The target is a PucR family transcriptional regulator from Dietzia.

Target sequence: MRGRRWRPLSSSYSPDGYALLFSEVDREFVTQFIERNLGPVRDFDRTRGTALLDTLGAWFGADGSTSATAERLFVHVNTVYQRLDRLDSVLGTGWRRGDRALELRLALRLAELPGA

Starting nanobody (VHH), numbered sequentially along the chain: QVQLVESGGGSVQAGGSLRLSCAASGNISSIKEMGWFRQAPGKEREGVAALYLPDGSTYYADSVKGRFTVSLDNAKNTVYLQMNSLKPEDTALYYCAAAPFEGGLSGGGGGQYRYWGQGTQVTVSA

All structures and binding effects described here come from computation, and none has been measured.

Trial 1 makes Tyr59→Phe/Glu102→Arg/Gly103→Ala/Leu105→Tyr in the starting nanobody, the first baseline, and predicted affinity decreases sharply. In the baseline, CDR2 Tyr59 hydrogen-bonds to the backbone of target His76, and CDR3 Glu102 forms salt bridges with target Arg48 and Arg86. Binder Gly103 and Leu105 lie by target Gly49. The variant cannot be placed reliably, so its contacts are unknown. Putting an arginine beside target arginines is a plausible cause, though no replacement is isolated here.

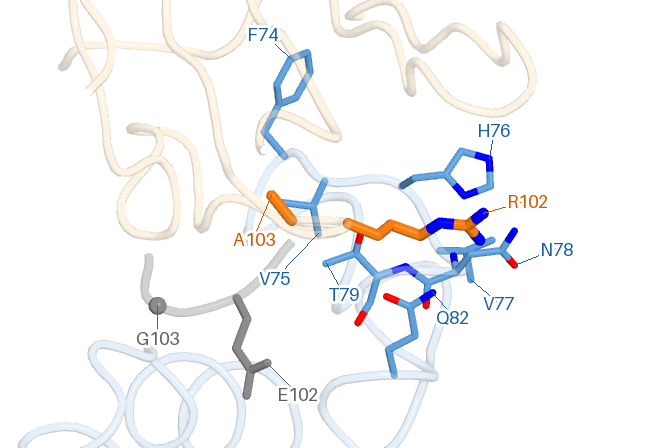
Glu102→Arg/Gly103→Ala overlaid on the baseline pose, with old side chains in gray, new ones in orange and target residues, including Phe74, His76 and Thr79, in blue. Throughout, dashed lines are the polar contacts of just the one model drawn; the text goes by what most predictions agree on, which may be fewer bonds.

Trial 2, Tyr52→Gly/Gly111→Thr, gives a large predicted loss. Tyr52 in CDR2 rests against target His76 and Asn78, while Gly111 in CDR3 only grazes target Ala51 and Asp54. No dependable model of the new complex emerges. Glycine removes the whole aromatic side chain and may loosen the loop, but its effect cannot be separated from that of the threonine.

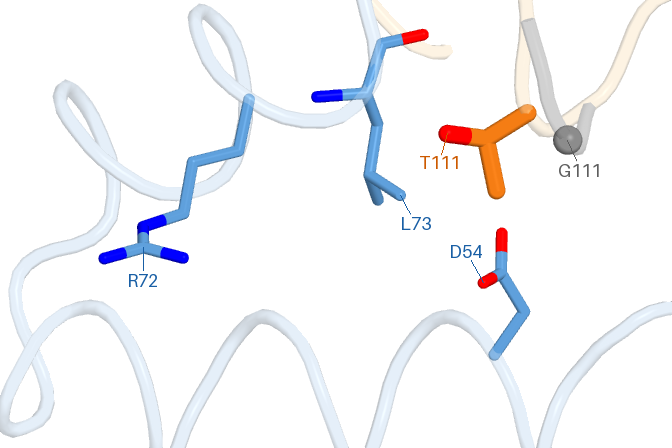
Gly111→Thr overlaid on the baseline pose, with target Asp54, Arg72 and Leu73.

In trial 3, the Gly110→Tyr variant is predicted to bind more weakly. This CDR3 glycine makes only glancing contact with target Leu73, and the variant's position on the target is uncertain. The loop may need the flexibility of glycine or may lack room for a ring; the contacts do not settle which.

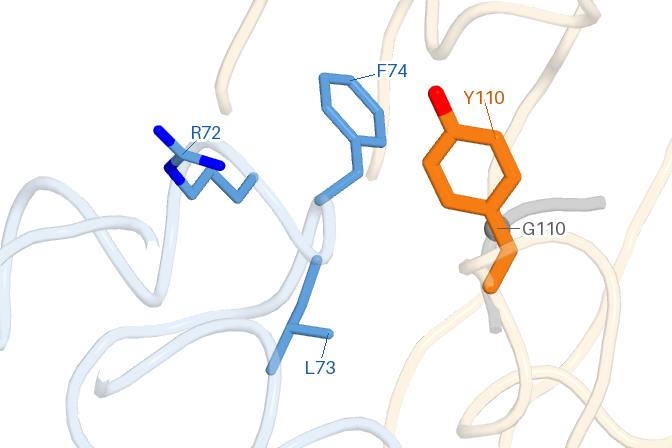
Gly110→Tyr with target Arg72, Leu73 and Phe74.

Trial 4 tests Tyr52→Leu alone, and predicted affinity decreases steeply. The baseline tyrosine lies against target His76 and Asn78, whereas the leucine variant has no convincing binding mode. Leucine is hydrophobic but branched, so the result suggests that these polar target side chains are better matched by a flat ring with a polar tip.

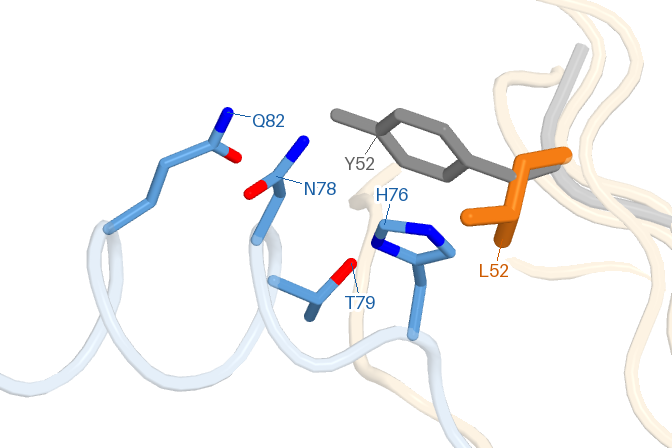
Tyr52→Leu superimposed on the baseline pose, with target His76, Asn78, Thr79 and Gln82.

Trial 5 combines Lys32→Ser/Tyr59→Asp/Gly110→Phe/Gln112→Trp, for a large predicted loss. In the baseline, CDR1 Lys32 hydrogen-bonds to target Gln82, and binder Tyr59 covers target Phe74, Val75 and His76. CDR3 Gln112 hydrogen-bonds to target Asp54, Thr55 and Arg83 while touching Leu73 and Val75. The variant's contacts cannot be assigned. Aspartate probably cannot stand in for the tyrosine ring, nor tryptophan for the glutamine amide, but any of the replacements could contribute.

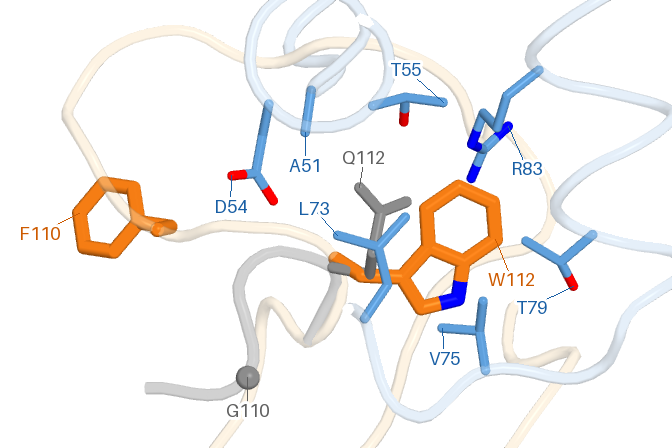
Gln112→Trp/Gly110→Phe overlaid on the baseline pose, with target residues including Asp54, Thr55, Leu73 and Arg83.

With Leu105→Ile/Gln112→Tyr in trial 6, the nanobody is predicted to bind far more weakly. Both positions are in CDR3, where Leu105 makes a backbone hydrogen bond with target Gly49 and Gln112 reaches target Asp54, Thr55 and Arg83. The modelled complex is too uncertain to interpret. A slim amide can both donate and accept hydrogen bonds, and a rigid tyrosine may be unable to reach the same partners.

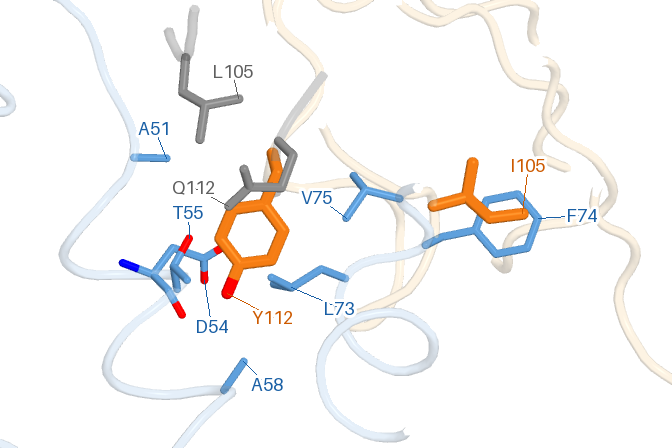
Gln112→Tyr/Leu105→Ile set on the baseline pose, with target residues including Asp54, Thr55, Leu73 and Val75.

Trial 7 makes only Leu105→Phe, and predicted affinity decreases greatly. The leucine's hydrogen bond to target Gly49 runs between backbones, so phenylalanine could in principle keep it, yet the variant finds no reliable pose. That contact does not explain the result. One possibility is that a larger side chain disturbs the shape of CDR3.

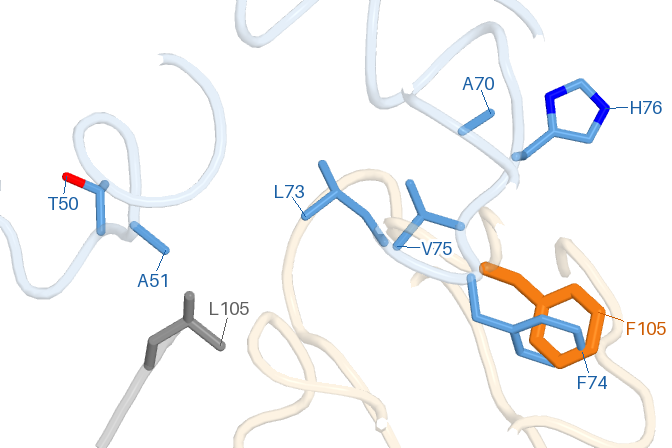
Leu105→Phe overlaid on the baseline pose, with target residues including Thr50, Ala51, Leu73 and Phe74.

Trial 8, Tyr52→Gln/Glu102→Tyr/Leu105→Ile/Gly111→Val, brings a large predicted loss. It removes the binder's ring beside target His76 and the acid that pairs with target Arg48 and Arg86. It also adds β-branched residues, which restrict backbone shape, to CDR3. With no trustworthy structure for the variant, these possible causes cannot be told apart.

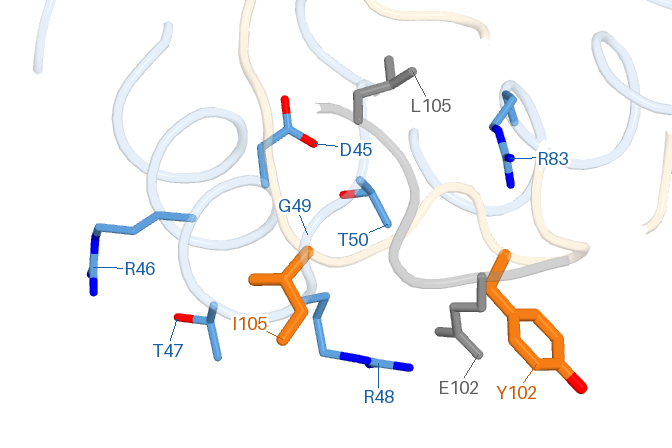
Glu102→Tyr/Leu105→Ile superimposed on the baseline pose, with target residues including Arg48, Gly49, Thr50 and Arg83.

Trial 9 puts Tyr52→Phe/Ser57→Phe into CDR2, and the variant is predicted to bind much more weakly. Both original residues meet target His76, Tyr52 through packing and Ser57 through a hydrogen bond. The new arrangement is unresolved. Phenylalanine at 57 has no hydroxyl and may crowd the histidine, so this trial does not show whether position 52 needs its own hydroxyl.

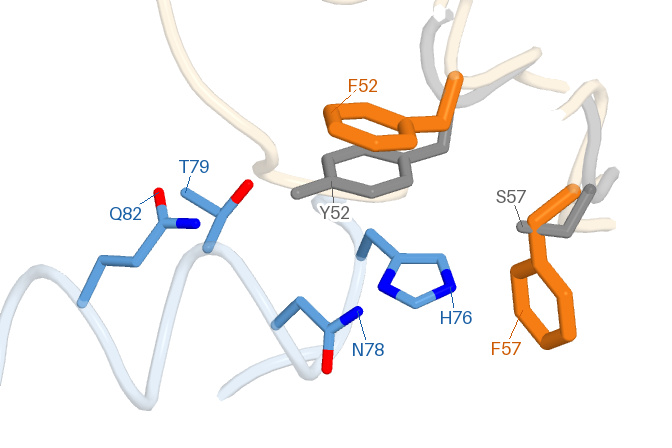
Tyr52→Phe/Ser57→Phe set on the baseline pose, with target His76, Asn78, Thr79 and Gln82.

Trial 10 combines Glu33→Asp/Pro100→Asn/Gly104→Ser/Leu105→Ser, and predicted affinity increases. In CDR1, the shorter Asp33 stops packing against target His76 but keeps the hydrogen bonds to its backbone and to target Thr79. In CDR3, Asn100 makes a backbone hydrogen bond to target Arg83, which proline only brushed. Binder Ser104 stays peripheral, and the backbone bond from position 105 moves from target Gly49 to Thr50.

Elsewhere, binder Phe101 settles against target Gln82 and Arg86, and binder Glu102 against target Thr50. Binder Lys32 loses its bond to target Gln82 but also escapes the like charge of target Arg83. The pattern suggests a reseating of CDR3 that cannot be credited to any one replacement. All four carry forward into the new baseline.

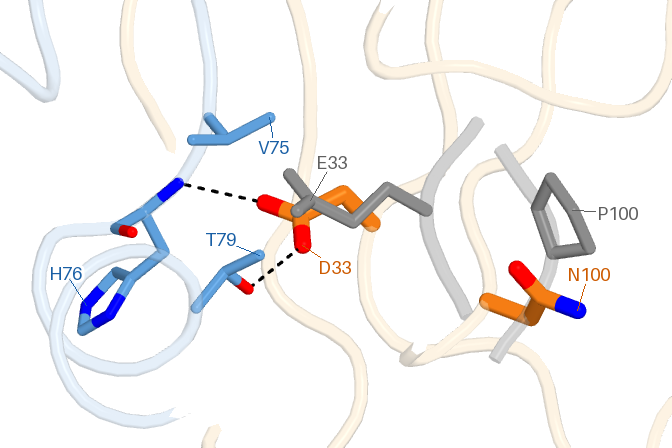
Glu33→Asp/Pro100→Asn with target Val75, His76 and Thr79.

Trial 11, Asp33→His/Phe101→His, yields a predicted loss. Binder His33 still contacts target Val75 and Thr79 but lacks the aspartate's hydrogen bond to the target His76 backbone. Binder His101 stays against target Gln82 and loses contact with Arg86. The hydrogen bonds from binder Tyr59 to target His76 and from binder Gln112 to target Asp54 also disappear. A carboxylate at 33 may be the better acceptor for this stretch of backbone.

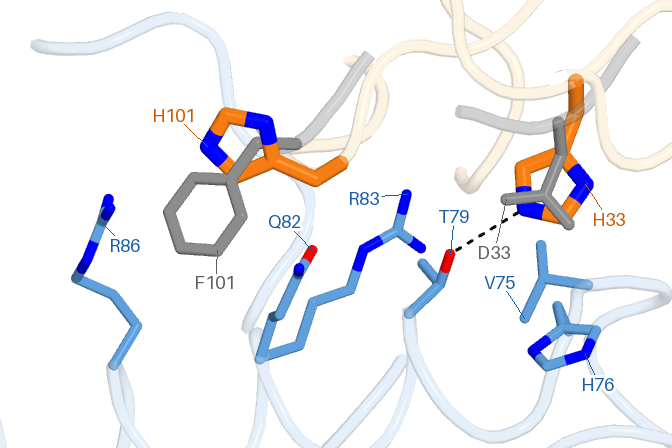
Asp33→His/Phe101→His with target Val75, His76, Thr79, Gln82, Arg83 and Arg86.

In trial 12, the Phe101→Asp variant is predicted to bind more tightly. This CDR3 position gives up its packing against target Gln82 and Arg86, keeps its backbone hydrogen bond to target Arg83 and adds one to Arg86. Binder Gln112 loses its backbone bond to target Arg83. A small acid probably suits this arginine-bearing helix better than a hydrophobic ring, although no salt bridge from it is modelled. Asp101 joins the baseline.

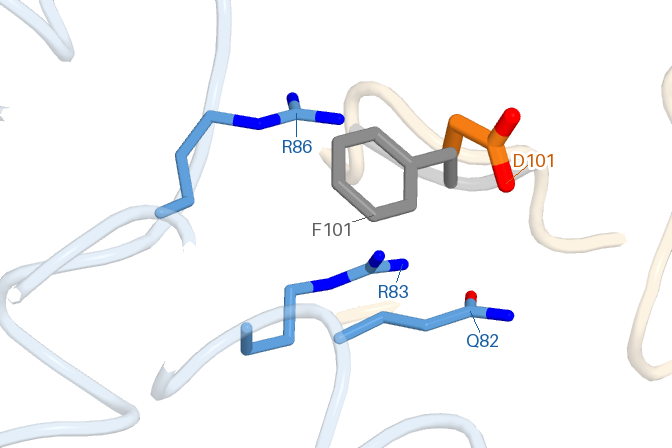
Phe101→Asp with target Gln82, Arg83 and Arg86.

Trial 13 makes Tyr52→Arg/Ser105→Leu, and predicted affinity decreases sharply. Binder Ser105 now only skims target Gly49, Thr50 and Ala51, while binder Tyr52 still lies against target His76 and Asn78. The variant cannot be positioned with confidence. Since the starting design accommodates leucine at 105, exchanging the ring for a long, charged arginine is the likelier cause.

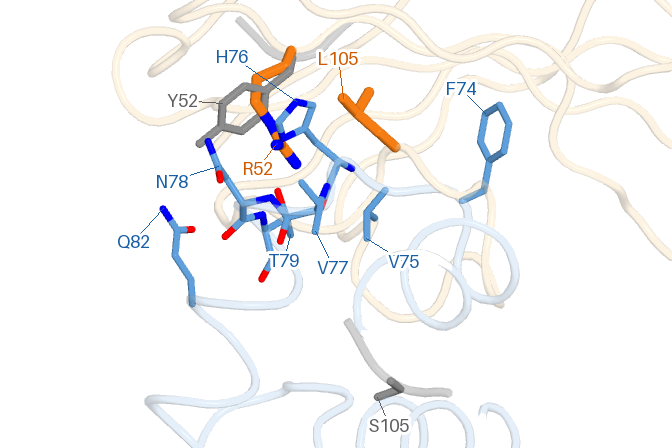
Tyr52→Arg/Ser105→Leu overlaid on the baseline pose, with target residues including His76, Asn78 and Thr79.

Trial 14 pairs Tyr59→Phe/Asn100→Ile, with a predicted loss. Binder Phe59 keeps the packing against target Phe74, Val75 and His76, but without a hydroxyl it loses the hydrogen bond to the His76 backbone. Binder Ile100 retains the backbone bond to target Arg83. The contacts therefore point to the missing hydroxyl, though a cost from isoleucine is not excluded.

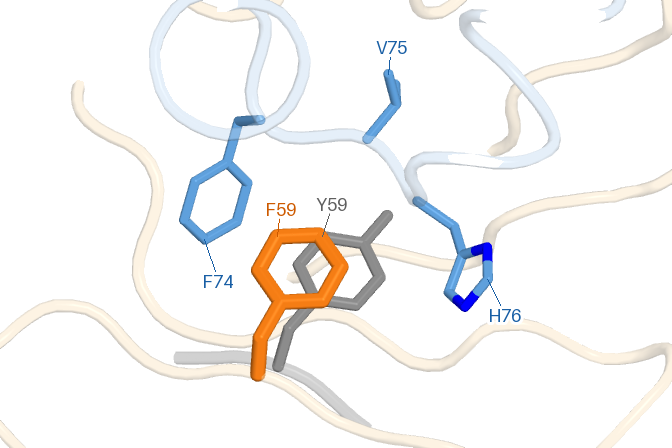
Tyr59→Phe with target Phe74, Val75 and His76.

With Asp33→Gln/Ser57→Thr/Asn100→Asp/Tyr113→Met in trial 15, the nanobody is predicted to bind far more weakly. Binder Gln33 bonds to the backbone of target Phe74 and His76 but leaves Thr79 and Val75. Binder Thr57 touches target His76 without the serine's hydrogen bond, and binder Asp100 keeps the backbone bond to target Arg83. In CDR3, Tyr113 bonds to the target Phe74 backbone and rests on Val75, whereas methionine hardly reaches either.

Binder Gln112 also loses contact with target Ala51 and Val75. New interactions, including a salt bridge from binder Glu102 to target Arg86, apparently fail to offset the looser hold on the target loop from Phe74 to His76.

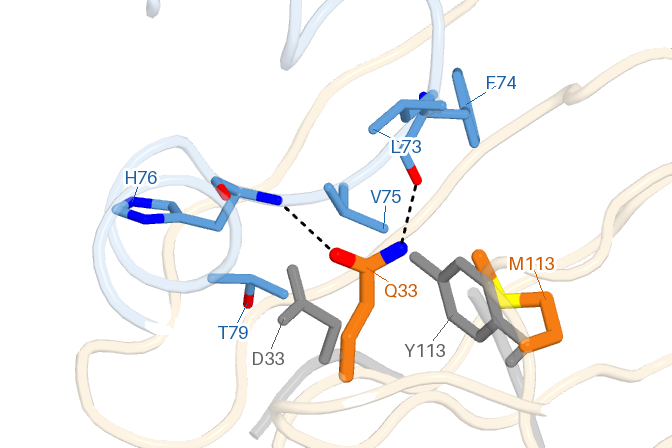
Asp33→Gln/Tyr113→Met with target Leu73, Phe74, Val75, His76 and Thr79.

Trial 16, Gln112→Arg/Arg114→Leu in CDR3, produces a large predicted loss. Baseline Gln112 hydrogen-bonds to target Thr55, Arg83 and the Ala51 backbone, and binder Arg114 to the backbone of target Arg48 and Gly49. No credible pose is found for the variant. Arginine at 112 would bring positive charge near target Arg83, and a leucine side chain cannot donate hydrogen bonds, so either could be responsible.

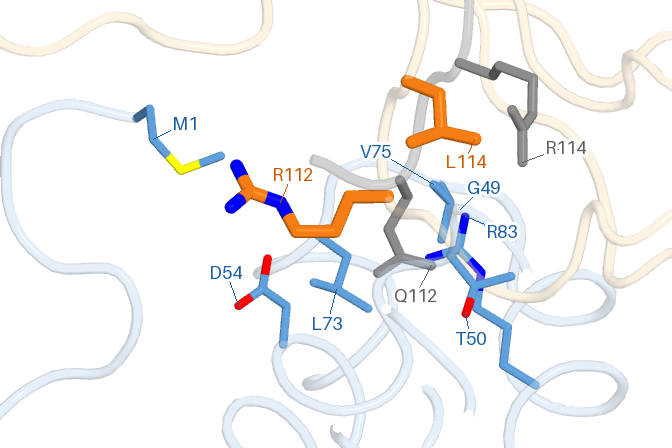
Gln112→Arg/Arg114→Leu with target residues including Gly49, Asp54, Leu73, Val75 and Arg83.

Trial 17 tests Ser104→Gly, and predicted affinity is essentially unchanged. The CDR3 serine lightly touches target Gly49, Thr50 and Ala51, while glycine forms a backbone hydrogen bond with Ala51. The serine side chain seems to contribute little, and the added bond brings no clear benefit. The baseline keeps Ser104.

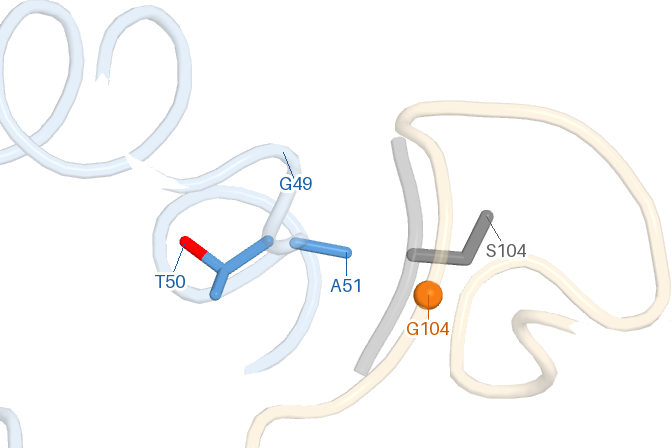
Ser104→Gly with target Gly49, Thr50 and Ala51.

Trial 18 makes Lys32→Arg/Gly111→Thr, for a predicted gain. In CDR1, Lys32 scarcely reaches target Thr79 and Gln82. Arginine packs against both and hydrogen-bonds to Thr79 and the target Asn78 backbone, despite the nearby positive charge of target Arg83. In CDR3, Thr111 packs against and hydrogen-bonds to target Asp54, which glycine only grazed. Binder Glu102 regains its salt bridge with target Arg48, and binder Asp101 and Gln112 add backbone bonds to target Gln82 and Arg83, respectively. Both replacements appear to extend hydrogen-bond donors to partners previously out of reach. Their separate shares are unknown, and both are kept.

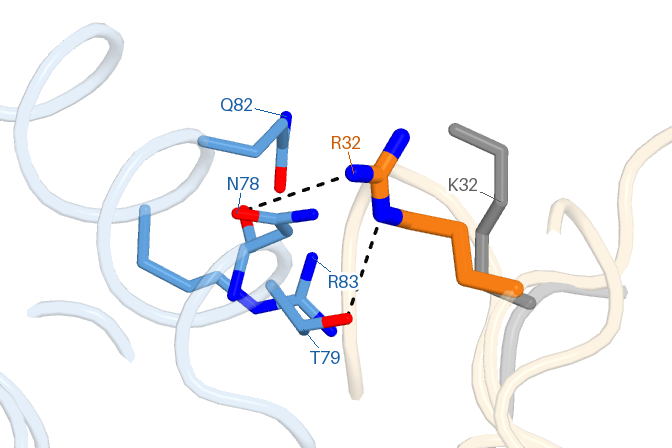
Lys32→Arg with target Asn78, Thr79, Gln82 and Arg83.

The best design is that of trial 18, which differs from the start by Lys32→Arg/Glu33→Asp/Pro100→Asn/Phe101→Asp/Gly104→Ser/Leu105→Ser/Gly111→Thr. It is predicted to bind far more tightly than the starting nanobody, and its interface is modelled with confidence.

Final sequence: QVQLVESGGGSVQAGGSLRLSCAASGNISSIRDMGWFRQAPGKEREGVAALYLPDGSTYYADSVKGRFTVSLDNAKNTVYLQMNSLKPEDTALYYCAAANDEGSSSGGGGTQYRYWGQGTQVTVSA

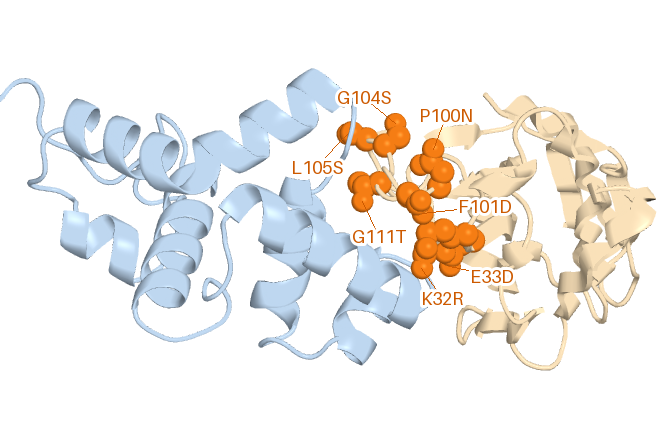
The whole final complex, with the target in pale blue, the binder in pale orange and side chains that differ from the start as orange spheres.

Against this target, the predictions favor a binder that surrounds the loop from Phe74 to His76 with aromatic rings and hydrogen-bonds to its backbone. The binder's framework Phe37 and its Tyr52, Tyr59 and Tyr113 supply the rings, supported by a short acid at 33 and a small hydroxyl side chain at 57. Near target Arg48, Arg83 and Arg86, they favor acids at binder positions 101 and 102, with the most direct evidence for Asp101. The remaining polar contacts are served by binder Arg32, Thr111, Gln112 and Arg114 and the backbone of Asn100, while position 104 accepts serine or glycine.

The predictions disfavor leucine in place of binder Tyr52, phenylalanine at 105 and tyrosine at 110, each tested alone. Less directly, the combined replacements argue against other substitutes for Tyr52, bulky residues at 112, a positive charge at 102, and giving up the hydrogen bonds that binder Asp33, Tyr59 and Tyr113 make with the target.